# Reading a nanobody interface on a bacterial esterase

A phenylalanine on a short stretch of helix marked the site, with a second helix nearby presenting alanine, histidine, tyrosine and cysteine side chains. The target was a predicted esterase of the alpha/beta hydrolase fold from Chromobacterium violaceum, possibly just one domain of it. All structures here were modeled, so every effect on binding should be read as a prediction, not a measurement.

Target sequence: MIAHSLGCIAVAHYAQCRPDRIAGALLVAPADVERAFVPAELMNFAPVPRHPLPFPSKIVASSNDPFCKTARAARLAGYWQAPITWLQHAGHINADSGHQQWEEGWPLLRQLAWRAQRHLESRTVASATG

Starting nanobody: QVQLVESGGGVVQAGGSLRLSCAASGSDFFPLVMAWYRQAPGNVRRLVAAIGFTGRYTNYEDSVRGRFTISRDNAENTVSLQMNSLKPEDTAIYYCNVITFDPDSGSVVPSWGQGTQVTVSS

The two are predicted to dock like this:
Amino acid sequence: MIAHSLGCIAVAHYAQCRPDRIAGALLVAPADVERAFVPAELMNFAPVPRHPLPFPSKIVASSNDPFCKTARAARLAGYWQAPITWLQHAGHINADSGHQQWEEGWPLLRQLAWRAQRHLESRTVASATG
Amino acid sequence: QVQLVESGGGVVQAGGSLRLSCAASGSDFFPLVMAWYRQAPGNVRRLVAAIGFTGRYTNYEDSVRGRFTISRDNAENTVSLQMNSLKPEDTAIYYCNVITFDPDSGSVVPSWGQGTQVTVSS
């Protein structure tokens, strides 16, 4: 699964209810819904889950993202136990920042898919031995 | 595709009450934020009230705070708006809004109801 911006927060919330529906997640440019002066409509997504995600995950974060400071992205990575890959000066990693055809994203997605398959195999072996 | 079915609109005298309801249905969707908006003639659609997934955080337009109560039932995927002490300025088309998470695409997507008329006479 690939999620972007607010979708990253949605994945974290959804995982609390349906951890079985996601084998792995690439979380691109997560939005900081707990930052100062966030619009009131975004407060409904807070508090963000502060637990490890129950599936393999990776955050891709930008050093100059206007919606999430680097320290905040690192904090999310710690909560979710999701390793960060940093892009320098990539903005919000969207079409406006020139990432609609993001060639460097494919290797990251393949790496995550490999980890997700191993995670699913581990889950199946644990059930069989249990 | 999420489908929204609104009910509870109508005509009521000032000081009266109405309860709006909106049921969301669809396959494999997750309603993160549910909300009511309203639009009076000649104006833009404006937020009236919103409620987050857990029901713990709510947000109200200042003019309705203390008079309107938003609630949600996650078992039925239903959002309701209890409207008390209604005033003529509450007259508008009220729209249900649901912001869903699509686990297949990983996207957050808004969906809108058709709208229900609320008319408050003096």

Numbering ran sequentially along each chain, without an antibody scheme. In the binder's CDR1, D28 formed a salt bridge with target R21, F30 lay against target Y14 and C17, and L32 and V33 both met the phenylalanine, target F45. In CDR2, F53 touched target C17, and Y57 covered target A46 and P47. In CDR3, F101 reached target M1, A10, V11 and Y14, sharing the last with binder P103. Each variant was made from the incumbent, the best design up to that point, and compared with it.

## I99Y

I99Y in CDR3 was predicted to be beneficial. Isoleucine had only grazed target F45, whereas tyrosine packed against it, and binder V108 gained contacts with target L6 and F45. Fuller coverage of this nonpolar patch probably explained the gain. The variant became the incumbent.

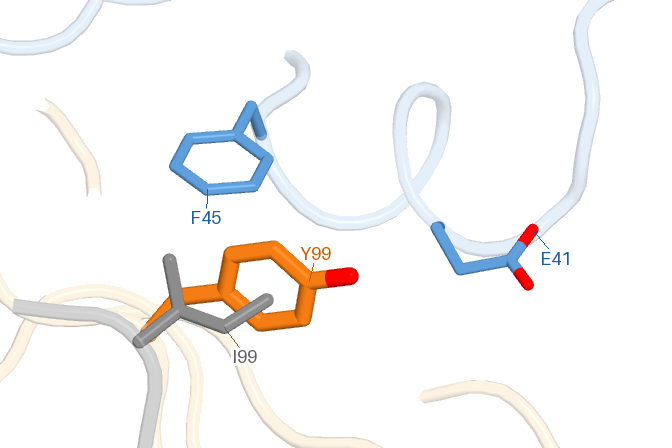
I99Y beside target E41 and F45, with the old side chain gray, the new one orange and target residues blue. The close-ups each come from a single predicted structure, whose polar contacts are dashed; the description keeps to bonds found in a majority of the models.

## F30Y

F30Y in CDR1 was expected to hurt. The ring stayed on target Y14 and gained a hydrogen bond to target R21, but left target C17. The polar contact may not have repaid the lost packing. The incumbent stood.

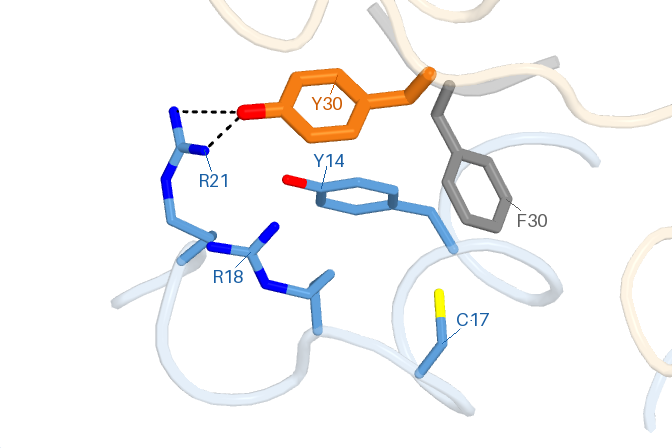
F30Y with target Y14, C17, R18 and R21.

## F30Y, A50G, F53V and Y57R

The calculation favored F30Y, A50G, F53V and Y57R together. This time binder Y30 held both target Y14 and C17. In CDR2, position 50 eased away from target N44, position 53 moved from target C17 to H13, and position 57 from target P47 to A46. Binder V108 lost target F45.

No single change could be credited, but a substitution disfavored alone had evidently been accommodated in a new setting. All four were carried forward.

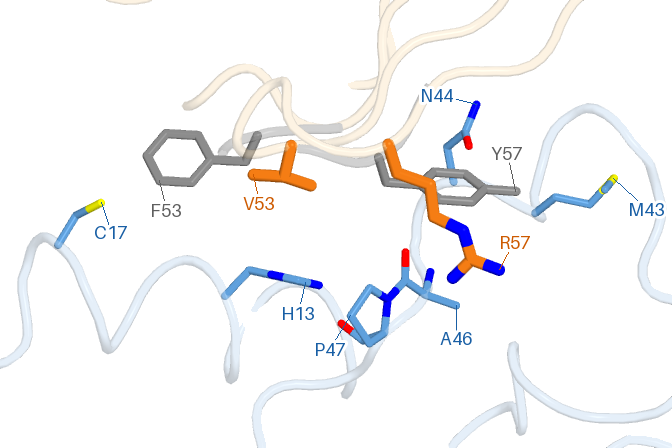
Y57R and F53V among target H13, C17, N44, A46 and P47.

## L32I, V33Y and I51G

L32I, V33Y and I51G were predicted to be strongly deleterious and were dropped. Previously, binder L32 had rested on target A10 and F45, binder V33 on target N44 and F45, and binder I51 had brushed target N44. The variant could not be placed reliably, so crowding by the bulky tyrosine remained only a guess.

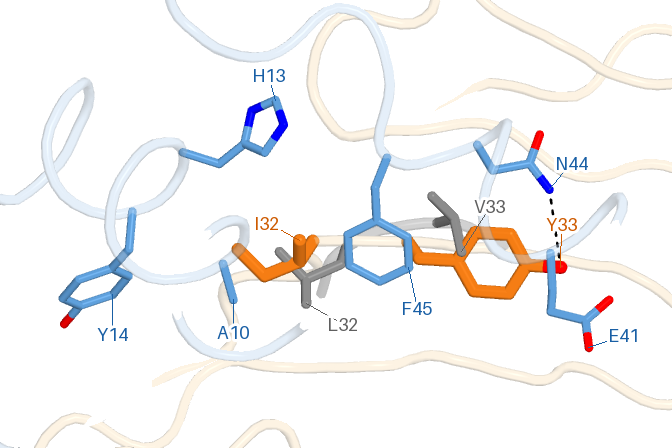
L32I and V33Y near target A10, N44 and F45.

## Y30N

Y30N was expected to give a weaker binder. Asparagine kept target Y14 but lost C17, while binder D28 gained a salt bridge with target R18. A small polar side chain probably covered this helix less well than a ring. Tyrosine stayed.

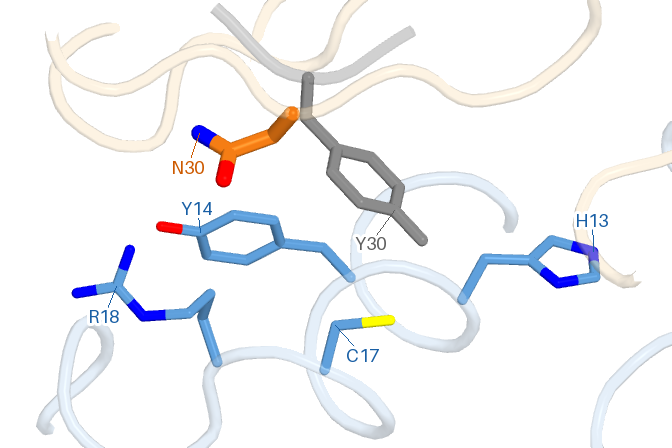
Y30N facing target H13, Y14, C17 and R18.

## G50E

G50E in CDR2 was heavily disfavored by the calculation. Glutamate made a hydrogen bond to target N44, which glycine had hardly touched, but binder N59 lost its own bond to that residue. Binder V53 and T54 gained contacts along target N44, F45 and P47, yet binder R57 left target A46 and binder Y99 left target F45. Fitting a long, charged side chain here apparently disturbed the surrounding interface. Glycine was retained.

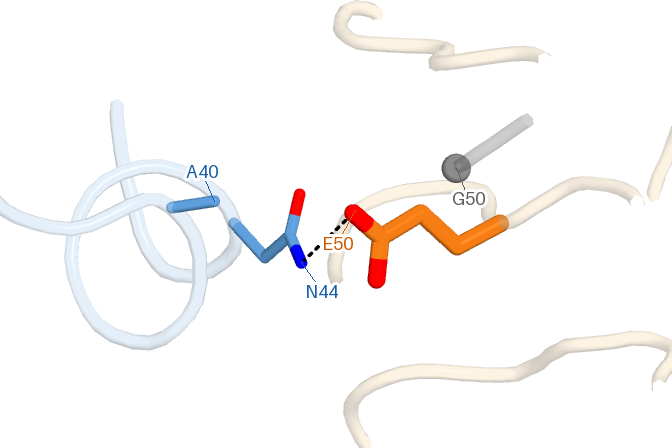
G50E next to target A40 and N44.

## Y30F, G50Q, Y99M and P103E

Combining Y30F, G50Q, Y99M and P103E was expected to hurt. Binder F30 spread onto target H13 and R18, binder Q50 hydrogen-bonded to target N44, and binder E103 replaced D104 as a salt-bridge partner of target R21. However, position 99 lost target F45 and binder R57 lost target A46. These losses echoed G50E, although the cause was not isolated. The incumbent remained.

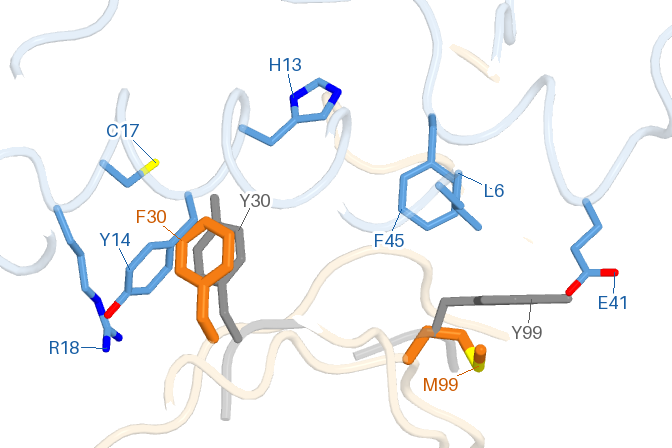
Y30F and Y99M with target H13, Y14, C17, R18 and F45.

## S105R

S105R in CDR3 was predicted to be neutral and was not adopted. Both side chains merely skimmed target I2. Binder D104 lost its salt bridge with target R21, suggesting that this pairing contributed little.

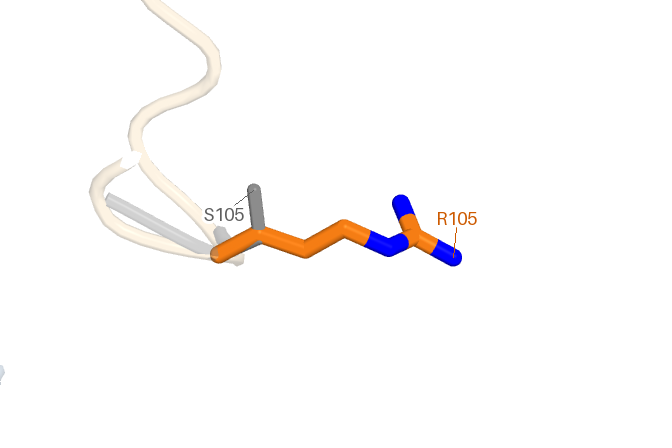
S105R, with no target residue near enough to draw.

## L32A, G52N, N59R and Y99W

A much weaker binder was expected from L32A, G52N, N59R and Y99W. Alanine at 32 no longer reached target A10 and F45, and position 59 traded its hydrogen bond with target N44 for packing against target A40 and M43. Binder W99 kept target F45, while N52 made only glancing contacts. Either loss could have mattered, and the set was discarded.

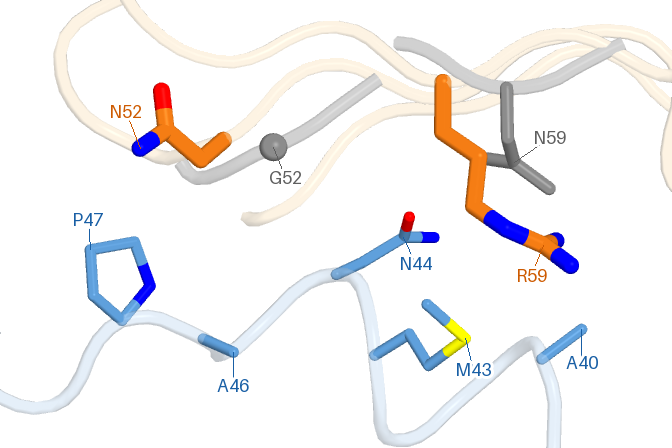
N59R and G52N along target A40, M43, N44, A46 and P47.

## L32V, G52L, R57L and N59H

L32V, G52L, R57L and N59H were predicted to be neutral overall. In a shifted pose, binder V32 still met target A10 and F45, and binder L52 reached target H13. Position 57 lost target A46, position 59 its bond to target N44, and binder F101 its contact with target Y14. Binder Y30 replaced D28 at target R21. Gains and losses seemed to cancel, and the incumbent stayed.

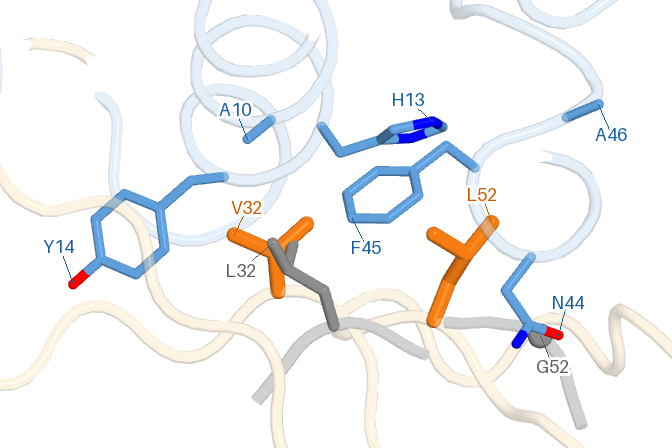
L32V and G52L near target A10, H13, N44 and F45.

## R57T, Y99I, D104S and V109T

R57T, Y99I, D104S and V109T were expected neither to help nor to hurt, and were not kept. Position 57 exchanged target A46 for a hydrogen bond to target N44, position 104 gave up target R21, and position 109 still made no steady contact. Unlike in the starting design, isoleucine at 99 packed against target F45, so that contact may have mattered more than the residue supplying it.

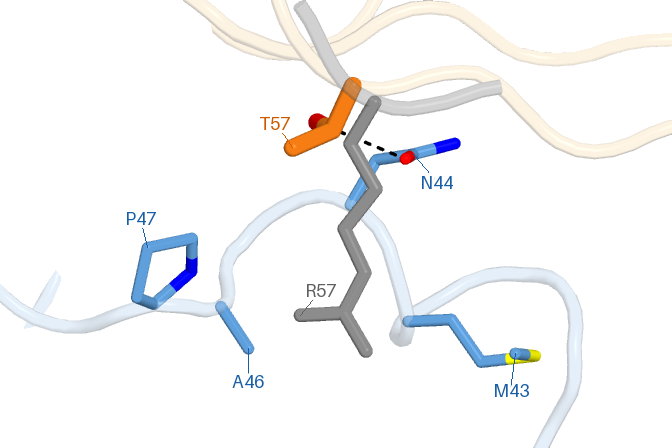
R57T beside target M43, N44, A46 and P47.

## D28Y, L32E and V53T

The calculation strongly disfavored D28Y, L32E and V53T. No trustworthy pose emerged to explain why. The changes removed an acidic partner of target R21, put a charge where leucine had met target A10 and F45, and added a hydroxyl at the position facing target H13. Burying that charge would plausibly have been costly. None was retained.

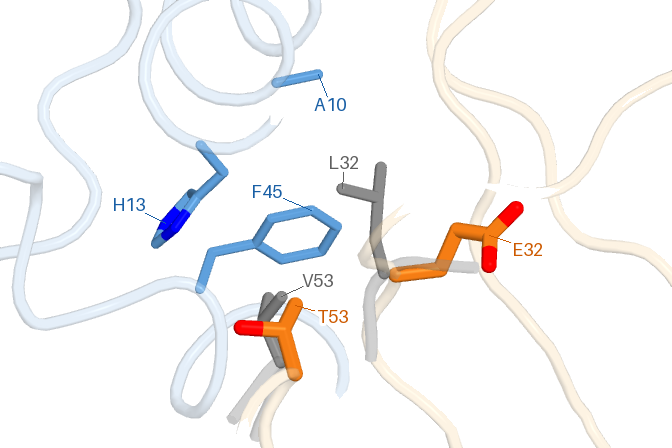
L32E and V53T laid onto the earlier design's pose, with target A10, H13 and F45.

## Y30I

Y30I was predicted to be deleterious. Isoleucine kept target Y14 and C17 and added R18, so the contacts alone did not explain the result. Taken with Y30N, it suggested a preference for a flat aromatic side chain. The incumbent was unchanged.

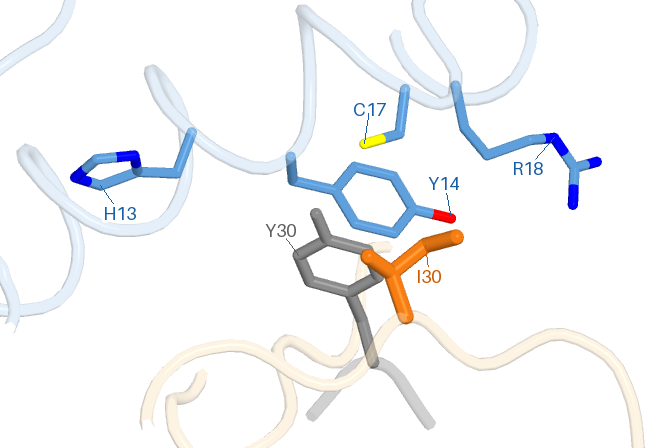
Y30I against target H13, Y14, C17 and R18.

## N59S, P103W and S105L

N59S, P103W and S105L were expected to hurt badly. Serine preserved the hydrogen bond to target N44, tryptophan extended from target Y14 to M1 and I22, and leucine found no steady partner. Binder F101 left target Y14 and gained A3 and G7, while binder G106 made a backbone hydrogen bond with target H4. The large indole may have rearranged CDR3 unfavorably. The variant was set aside.

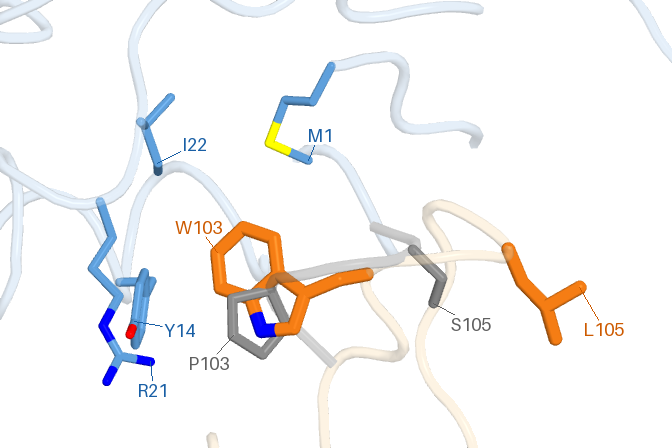
P103W and S105L with target M1, Y14, R21 and I22.

## Y30E, G50S and G52A

Y30E, G50S and G52A were predicted to be highly deleterious and went no further. Glutamate still touched target Y14 and C17, but put a charge in place of a ring. Binder A52 made only slight contacts. As with G50E, position 50 gained a hydrogen bond to target N44 while binder N59 lost one, hinting at competition for that partner.

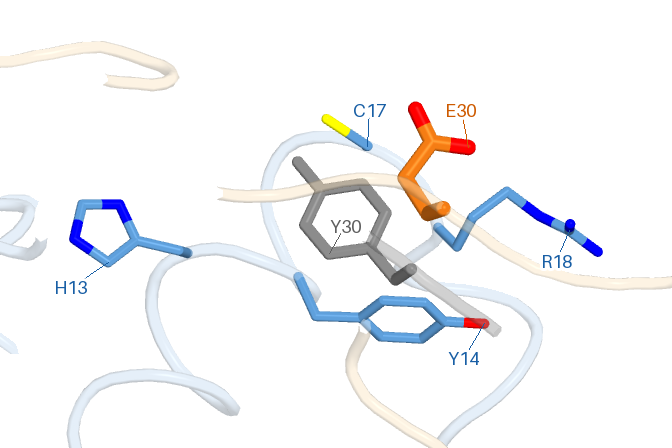
Y30E alongside target H13, Y14, C17 and R18.

## V33I, D104S and S105R

V33I, D104S and S105R were expected to give a stronger binder. Isoleucine in CDR1 kept valine's contacts with target N44 and F45, position 104 lost its salt bridge with target R21, and position 105 still only grazed target I2. Both CDR3 changes had appeared in neutral variants, making better filling by isoleucine a plausible explanation, but V33I was never tested alone. All three were adopted.

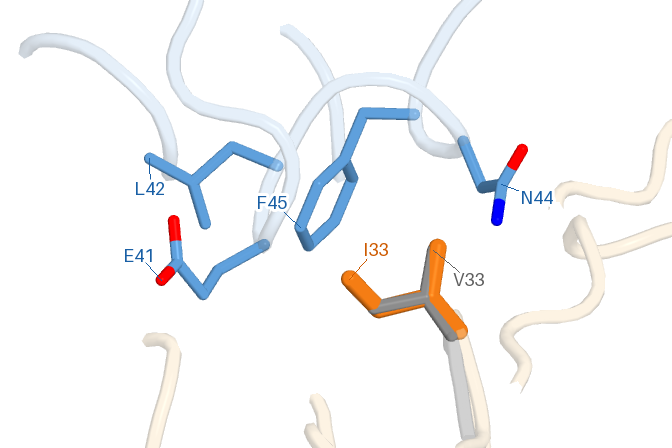
V33I near target E41, L42, N44 and F45.

## The final design

This last incumbent was the best overall, carrying F30Y, V33I, A50G, F53V, Y57R, I99Y, D104S and S105R. It was expected to be a far stronger binder than the start, and its interface was modeled with confidence.

Final sequence: QVQLVESGGGVVQAGGSLRLSCAASGSDFYPLIMAWYRQAPGNVRRLVAGIGVTGRRTNYEDSVRGRFTISRDNAENTVSLQMNSLKPEDTAIYYCNVYTFDPSRGSVVPSWGQGTQVTVSS

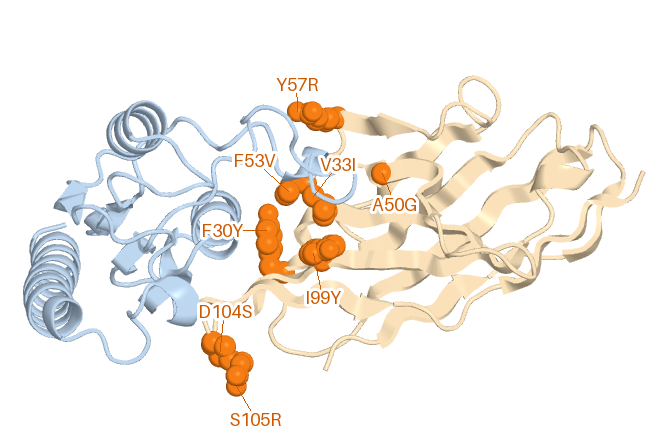
The final complex, with the target pale blue, the binder pale orange and side chains that differ from the start as orange spheres.

## What this target wanted from a binder

The predictions favored nonpolar packing around target F45, supplied by aliphatic side chains at binder positions 32 and 33 and by tyrosine at 99, though isoleucine served there in one combination. Around target Y14, they favored an aromatic ring at binder position 30, accompanied by F101 and P103. Near target N44, the preferred arrangement was glycine at binder position 50, which bonded through its backbone in the final model, with a hydrogen bond from N59. Binder D28 paired with target R21, whereas a second salt bridge from position 104 appeared dispensable.

The calculation disfavored glutamate at binder position 50 and nonaromatic residues at 30. Less certainly, because they came with other changes, it argued against alanine or a charge at 32 and bulky rings at 33 or 103. New hydrogen bonds generally brought no predicted gain when they cost existing packing.